Reviewing a nanobody against HemY: the binder's contacts, one change at a time

The surface the binder covers is a greasy patch built from helix and strand residues, with several acidic side chains and one arginine close by. It belongs to heme biosynthesis protein HemY from a Tissierellia bacterium, and the chain used here may be only one domain of it. The binder is a nanobody of 120 residues, numbered sequentially along the chain. Structures and outcomes alike are computed, not measured: each verdict reflects how a structure prediction model rates the interface of that variant, and whether any of these designs really binds is unknown.

Target sequence: MLINTTKETVDEIKKVIEEYPEEGSCVRIFLAGMGCSGPAFGLALDERGEKDLYYESEGQGFVMESSFYEEYGDFNIEYADGGYIVRPVNAPAAFNGCASCAGGCN
Starting binder: QVQLQESGGGLVQAGGSLRLSCAASGSNISRYSVGWYRQAPGKEREFVAGISRIGTTDYADSVKGRFTISRDNDTVYLQMNSLKPEDTAVYYCAARRVELGSSPERRPYWGQGTQVTVSS

A model of the two together, with the target as the first chain:
Amino acid sequence: MLINTTKETVDEIKKVIEEYPEEGSCVRIFLAGMGCSGPAFGLALDERGEKDLYYESEGQGFVMESSFYEEYGDFNIEYADGGYIVRPVNAPAAFNGCASCAGGCN
Amino acid sequence: QVQLQESGGGLVQAGGSLRLSCAASGSNISRYSVGWYRQAPGKEREFVAGISRIGTTDYADSVKGRFTISRDNDTVYLQMNSLKPEDTAVYYCAARRVELGSSPERRPYWGQGTQVTVSS
Repeated sequence: MLINTTKETVDEIKKVIEEYPEEGSCVRIFLAGMGCSGPAFGLALDERGEKDLYYESEGQGFVMESSFYEEYGDFNIEYADGGYIVRPVNAPAAFNGCASCAGGCN
Repeated sequence: QVQLQESGGGLVQAGGSLRLSCAASGSNISRYSVGWYRQAPGKEREFVAGISRIGTTDYADSVKGRFTISRDNDTVYLQMNSLKPEDTAVYYCAARRVELGSSPERRPYWGQGTQVTVSS
């Protein structure tokens, strides 16, 4: 498992960890939802569990379930404009067009 | 997204006991801090007890020594002993975690609630 990120992104994450010390010192990558462009991913504070893969990038620990990694692979994580961009390294280009959404796309 | 369901409510006489359960579908409840809240008619919803992902507990002063929150891999429990008529309320479980994003916060996912009625 590899997680590509930046020092700037990790600096923002560390601020949140220090504000919520009981929530964990690792960042979990999870499936936040399914959009018209495919899966949307999010980040949450957590600790490493038994079924987790662990990787340290820029001095920050990241976790995801091994089954999640088998499905989505490595990730790029970047903080920009007050938010986090979380994308699989090998994901197709995202856009708002979709052939499989029945009337739900805007 | 996690969906929660409470169970174990009912009618009990003062001094009696009940055990509430909170289970999740759609996600693993073990990844969340879980709290029990209650709301009596005409009152605001209030905190009762909470348990972190690693088992750290916290209690409202009004229930300390009478209620015990606990968890296993897929269920969170609230053991309620020495019940009083003042404990009568709808009890809700809520699951929380800190998600990074536009505004990091401990946003709750609520259950549907279970009625607890304590008769005098």

In the starting model, CDR3 does most of the work. The binder's L100 sits among the target's I13, V16, V27, L43, L45 and Y84, and V98 packs against Y20, E23 and L45. Both also pair backbone to backbone with the target, L100 with L43 and V98 with L45. R97 lies on F30 and A44, E99 on F30, and P104 on V16, while R106 forms a salt bridge with E23. From the other loops, R31 in CDR1 pairs with E65 but sits near the like-charged R28, and R53 in CDR2 pairs with D46. This design is the first reference.

The first variant is V98->L, in CDR3. The mutation is expected to leave the complex with the target about unchanged. V98 packs on the target's Y20, E23 and L45 and shares a backbone pairing with L45, and L98 keeps all of this. Both side chains are aliphatic and similar in size, which probably explains the tie. The reference stays as it was.

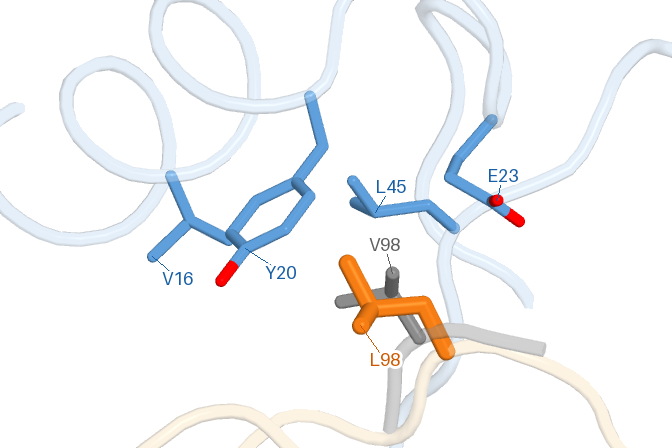
Close-up of V98->L with target residues V16, Y20, E23 and L45; the old side chain is gray, the new one orange and the target blue. These views use one predicted model apiece and draw its polar contacts as dashes; the text counts only contacts that most of the models share.

Next comes R97->V, one position earlier in the same loop. With this mutation, the binder may well bind the target far less avidly. R97 lies against the target's F30 and A44; for V97 the model gives no placement reliable enough to read contacts from. Valine is much shorter and carries no charge, so it probably cannot replace the arginine's cover over F30. The reference is kept.

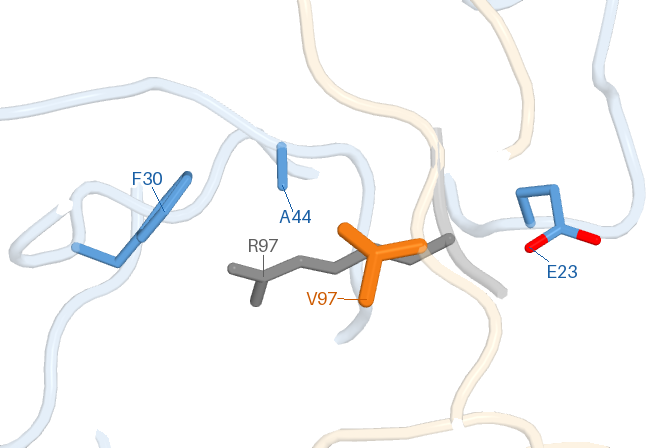
Close-up of R97->V with target residues E23, F30 and A44.

E99->D keeps the negative charge in CDR3 but shortens the side chain by one carbon. Model output: impaired binding to the target. E99 packs on the target's F30, whereas D99 is not placed with confidence. Since the charge is the same, the lost reach is the likely reason. The mutation is not carried forward.

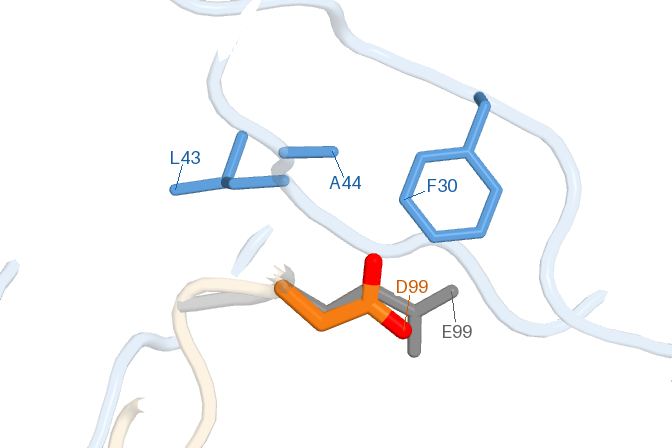
Close-up of E99->D with target residues F30, L43 and A44.

E99->Y/L100->P changes two neighbors at the center of CDR3. Predicted outcome: loss of affinity. In the reference, E99 covers the target's F30, while L100 fills the greasy patch and pairs through its backbone with L43. Neither new residue has a dependable position. Proline has no backbone N-H and stiffens the chain, so it may disturb that pairing, but the variant cannot divide the blame between the two. The reference stands.

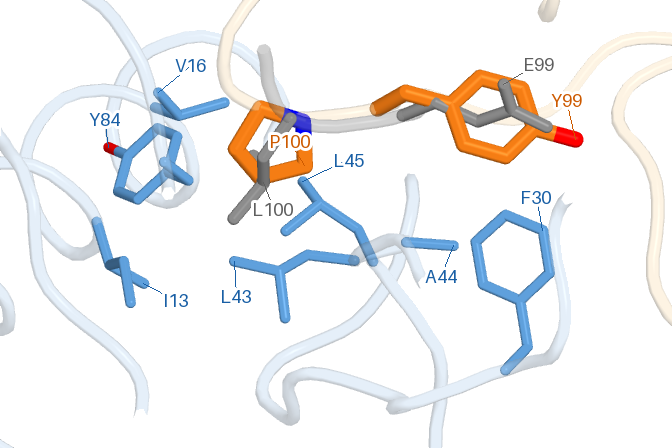
Close-up of E99->Y/L100->P with target residues I13, V16, F30, L43, A44, L45 and Y84.

R53->K moves to CDR2 and swaps one positive side chain for another. The modeled complex suggests that it tightens binding to the target. R53 forms a salt bridge with D46 and a hydrogen bond to the backbone of E23. K53 keeps both, adds a salt bridge with E23 and a hydrogen bond to the backbone of L45, and the binder's S33 now hydrogen-bonds to E23. Lysine's slimmer charged end may suit a spot between two acids better. K53 is carried forward, and this variant becomes the reference.

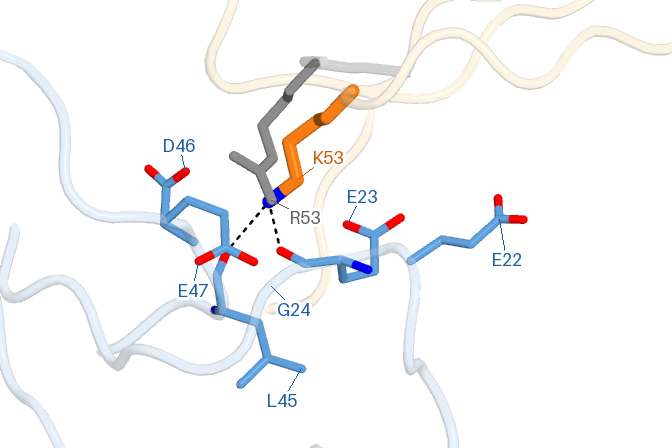
Close-up of R53->K with target residues E22, E23, G24, L45, D46 and E47.

S52->E places an acid next to that lysine. If it is applied to the binder, binding is predicted to stay about flat. S52 has only a slight contact with the target's E22; E52 comes near E23, a like charge, and S33 loses its hydrogen bond to E23. Those changes look unfavorable, yet the prediction hardly moves, so the contacts do not explain the result. S52 remains.

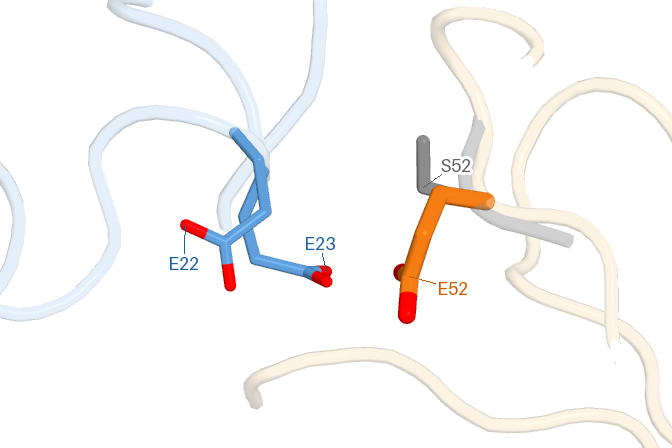
Close-up of S52->E with target residues E22 and E23.

R31->E/K53->P alters CDR1 and CDR2 together. This pair is expected to weaken the complex with the target severely. R31 pairs with the target's E65, and K53 with E23 and D46; in the variant neither position is modeled with confidence. Both mutations remove a positive charge that faces acids, which probably hurts, though their shares cannot be separated. Neither is kept.

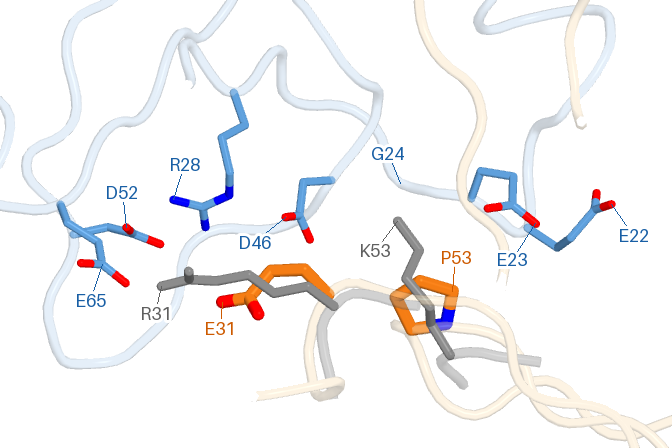
Close-up of R31->E/K53->P with target residues E22, E23, G24, R28, D46, D52 and E65.

L100->Y puts an aromatic ring into the greasy patch. With this mutation, the binder may well bind the target much as before. Y100 keeps the backbone pairing with L43 and most of the packing, gives up V27, touches A44 and gains a hydrogen bond to the backbone of I13. Elsewhere, S33 loses its hydrogen bond to E23, and K53 loses the one to the backbone of L45. Gains and losses may simply offset each other. L100 stays in the reference.

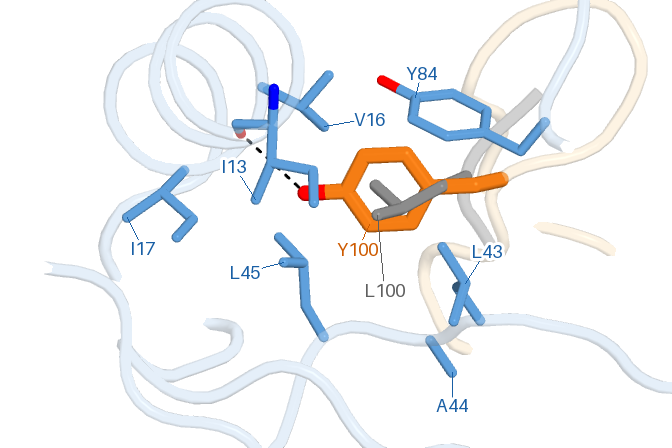
Close-up of L100->Y with target residues I13, V16, I17, L43, A44, L45 and Y84.

R31->K/R97->K replaces two arginines, in CDR1 and CDR3, with lysines. Model output: severely impaired binding to the target. R31 pairs with the target's E65 and R97 covers F30 and A44, but neither lysine is placed reliably. Charge is preserved at both positions, so charge alone is probably not enough; arginine's broad, flat end may matter at one or both. The reference does not change.

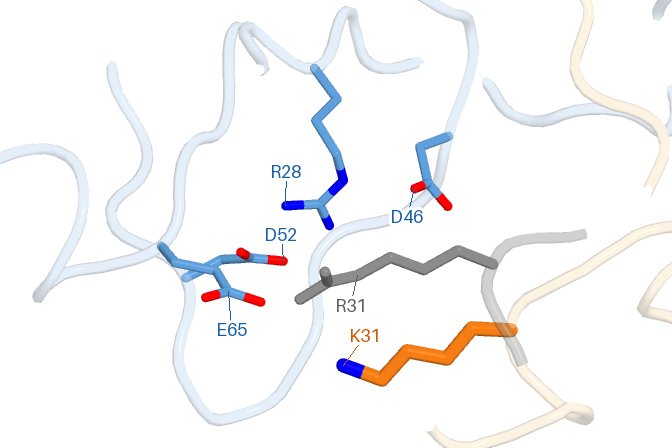
Close-up of R31->K with target residues R28, D46, D52 and E65.

K53->R/G101->M restores the original CDR2 arginine and adds a larger side chain in CDR3. Predicted outcome: loss of affinity. R53 keeps the salt bridge with D46 but not the one with E23, and the hydrogen bonds from K53 to the backbone of L45 and from S33 to E23 disappear. M101 makes only slight contacts, with A32, G42, G83 and Y84. The result agrees with the earlier preference for lysine at 53, although M101 may contribute. K53 and G101 both stay.

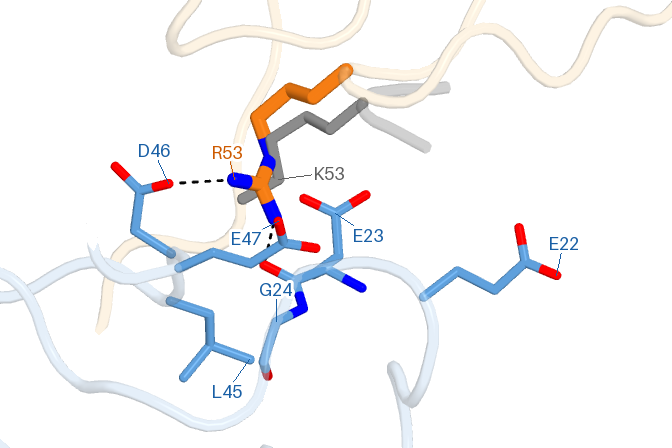
Close-up of K53->R with target residues E22, E23, G24, L45, D46 and E47.

V98->G strips the side chain from a position where leucine has already been tried. The modeled complex suggests that it loosens binding to the target greatly. V98's packing on Y20, E23 and L45 and its backbone pairing with L45 can no longer be read with confidence. Glycine offers no greasy side chain and makes the loop more flexible, and either could account for the drop. V98 is retained.

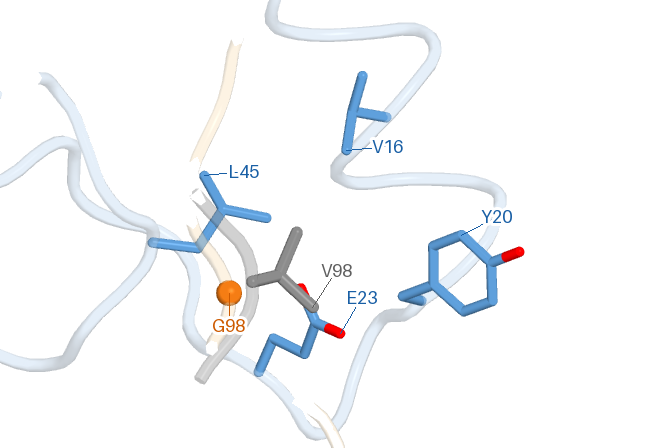
Close-up of V98->G with target residues V16, Y20, E23 and L45.

R97->F tests an aromatic ring opposite the target's F30. If it is applied to the binder, binding is predicted to go down sharply. R97 packs on F30 and A44, while F97 has no trustworthy position. Phenylalanine is flat and large but uncharged, so bulk alone does not seem to replace arginine here. R97 stays.

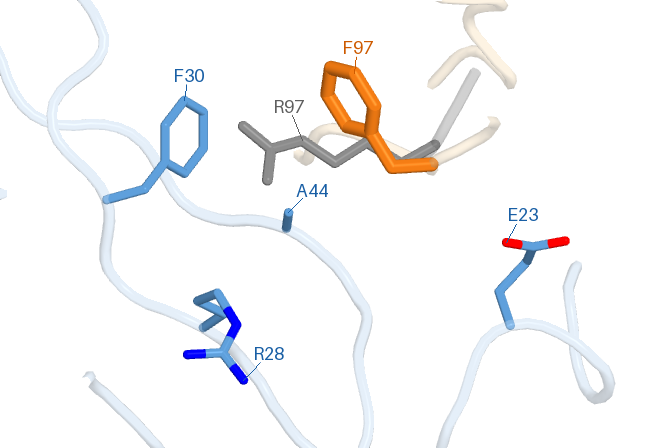
Close-up of R97->F with target residues E23, R28, F30 and A44.

S30->R/R31->F changes two adjacent CDR1 residues. Together they are expected to strengthen the complex with the target. S30 has no steady contact, but R30 forms a salt bridge with E65. F31 gives up the salt bridge that R31 made there, along with its closeness to the like-charged R28, and still packs on both residues. On the other side of the ledger, S33 loses its hydrogen bond to E23, K53 no longer packs on E23, and E105 comes near the like-charged E19. In effect the positive charge shifts from 31 to 30, leaving a ring behind, which may be the better arrangement; the pair is not separated. Both mutations are carried forward into a new reference.

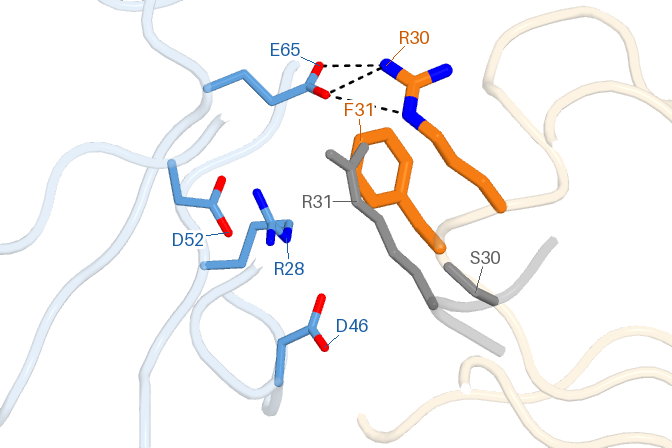
Close-up of S30->R/R31->F with target residues R28, D46, D52 and E65.

Y32->F removes one hydroxyl from CDR1. With this mutation, the binder may well bind the target less avidly. Neither side chain has a steady contact with the target. Elsewhere S102 gains a backbone pairing with G82, P104 packs on V16, and E105 moves away from E19. None of this accounts for the decline, so the cause is open. Y32 remains.

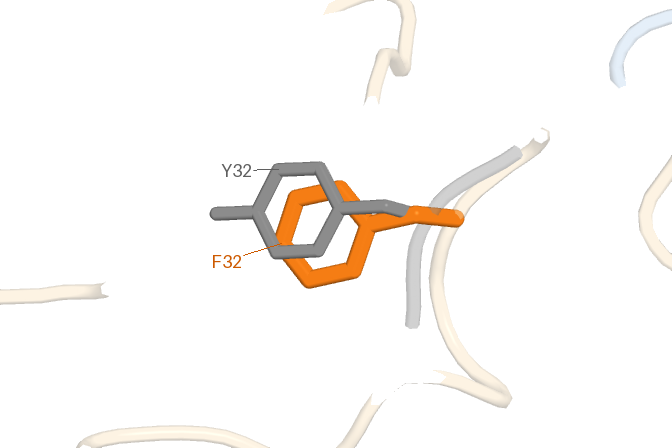
Close-up of Y32->F, with no target residue close enough to be drawn.

E105->M takes a negative charge out of CDR3. Model output: severely impaired binding to the target. E105 packs on the target's Y20 and hydrogen-bonds to it, despite lying near the like-charged E19; M105 keeps only a slight contact with Y20. Methionine cannot make that hydrogen bond with its side chain, and the loss probably outweighs any relief from E19. E105 is kept.

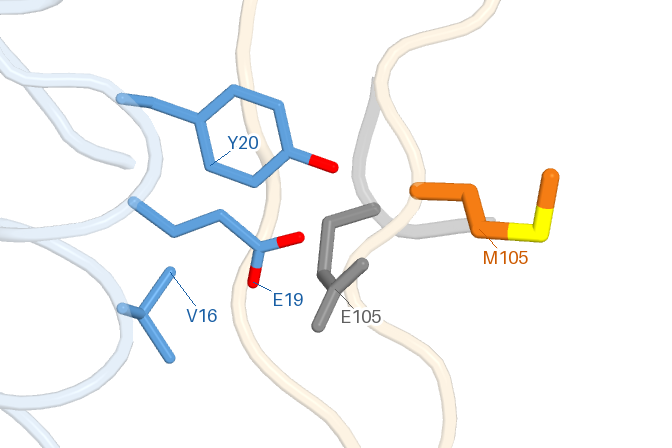
Close-up of E105->M with target residues V16, E19 and Y20.

I54->K gives CDR2 a second lysine, beside K53. Predicted outcome: gain of affinity. I54 has no steady contact with the target, whereas K54 packs on E47 and forms a salt bridge with it. A new pairing of opposite charges, where nothing was in use before, is the likely reason. K54 joins the reference.

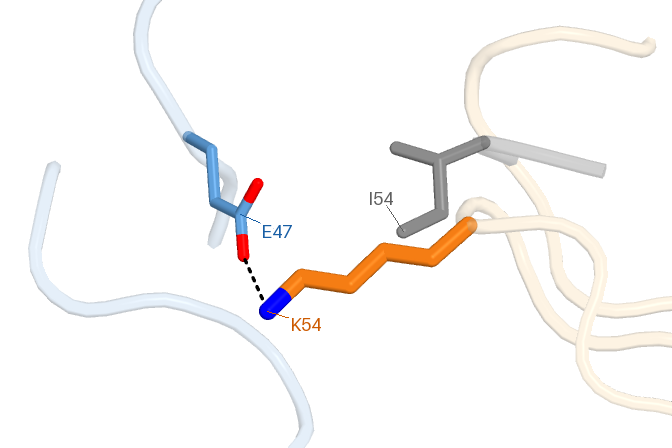
Close-up of I54->K with target residue E47.

S33->F puts a large ring in place of a small polar residue in CDR1. The modeled complex suggests that, versus the reference, it loosens binding to the target. S33 makes a slight contact with E23, F33 makes no steady one, and E105 stops packing on V16. The added bulk may disturb neighboring loops, though the contacts show this only indirectly. S33 stays.

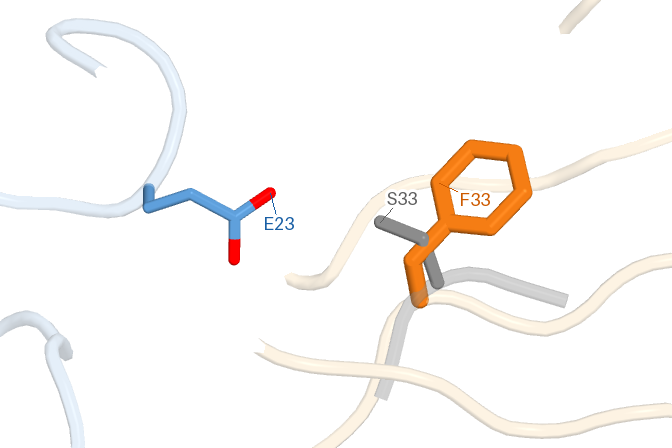
Close-up of S33->F with target residue E23.

Y32->F/P104->A repeats the CDR1 mutation alongside a smaller residue in CDR3. If the pair is applied to the binder, binding is predicted to go down. P104 has no steady contact in the reference; A104 packs on V16 and makes a backbone hydrogen bond to Y20. Meanwhile E105 loses its packing on V16 and Y20, and its closeness to E19. That trade may be a poor one, but Y32->F was also unfavorable alone, so the effect of A104 remains unclear. Neither mutation is adopted.

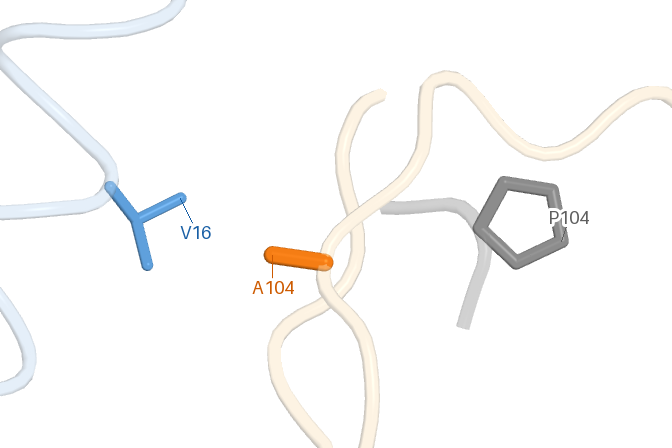
Close-up of P104->A with target residue V16, the old binder laid onto the new pose.

The overall best is therefore the reference set by I54->K. It differs from the start by S30->R, R31->F, R53->K and I54->K, and its predicted binding is far better than the starting design's.

Final binder: QVQLQESGGGLVQAGGSLRLSCAASGSNIRFYSVGWYRQAPGKEREFVAGISKKGTTDYADSVKGRFTISRDNDTVYLQMNSLKPEDTAVYYCAARRVELGSSPERRPYWGQGTQVTVSS

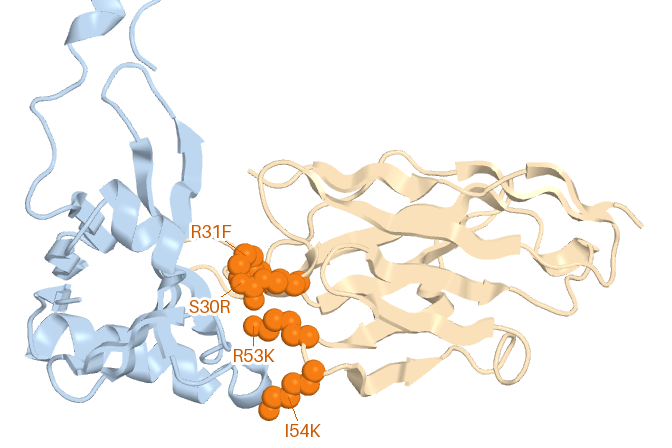
The whole final complex, target pale blue and binder pale orange, with the side chains that differ from the start as orange spheres.

What this target wants, as far as the predictions go, is a greasy CDR3 core with positive charges around it. Position 100 favors a large side chain that fills the patch around I13, V16, L43, L45 and Y84; leucine and tyrosine do about equally well, while proline fared badly in a paired change. Position 98 favors a branched aliphatic residue, valine or leucine, and glycine is best avoided. Position 97 favors arginine over F30 and A44: valine and phenylalanine are both much worse, and lysine failed only in company with another mutation. Glutamate is favored at 99, where aspartate seems too short, and at 105, where methionine loses the hydrogen bond to Y20.

Around that core, the predictions favor lysine at 53, near E23 and D46, and lysine at 54, facing E47. In CDR1, arginine at 30 with phenylalanine at 31 serves E65 and R28 well as a pair, with the credit undivided. Y32 and S33 are better left alone, even though their own contacts with the target say little about why. The main things to avoid are losing positive charge opposite the target's acids, trimming the residues that cover F30, and assuming that a like-for-like charge or a bulky ring can stand in for R97.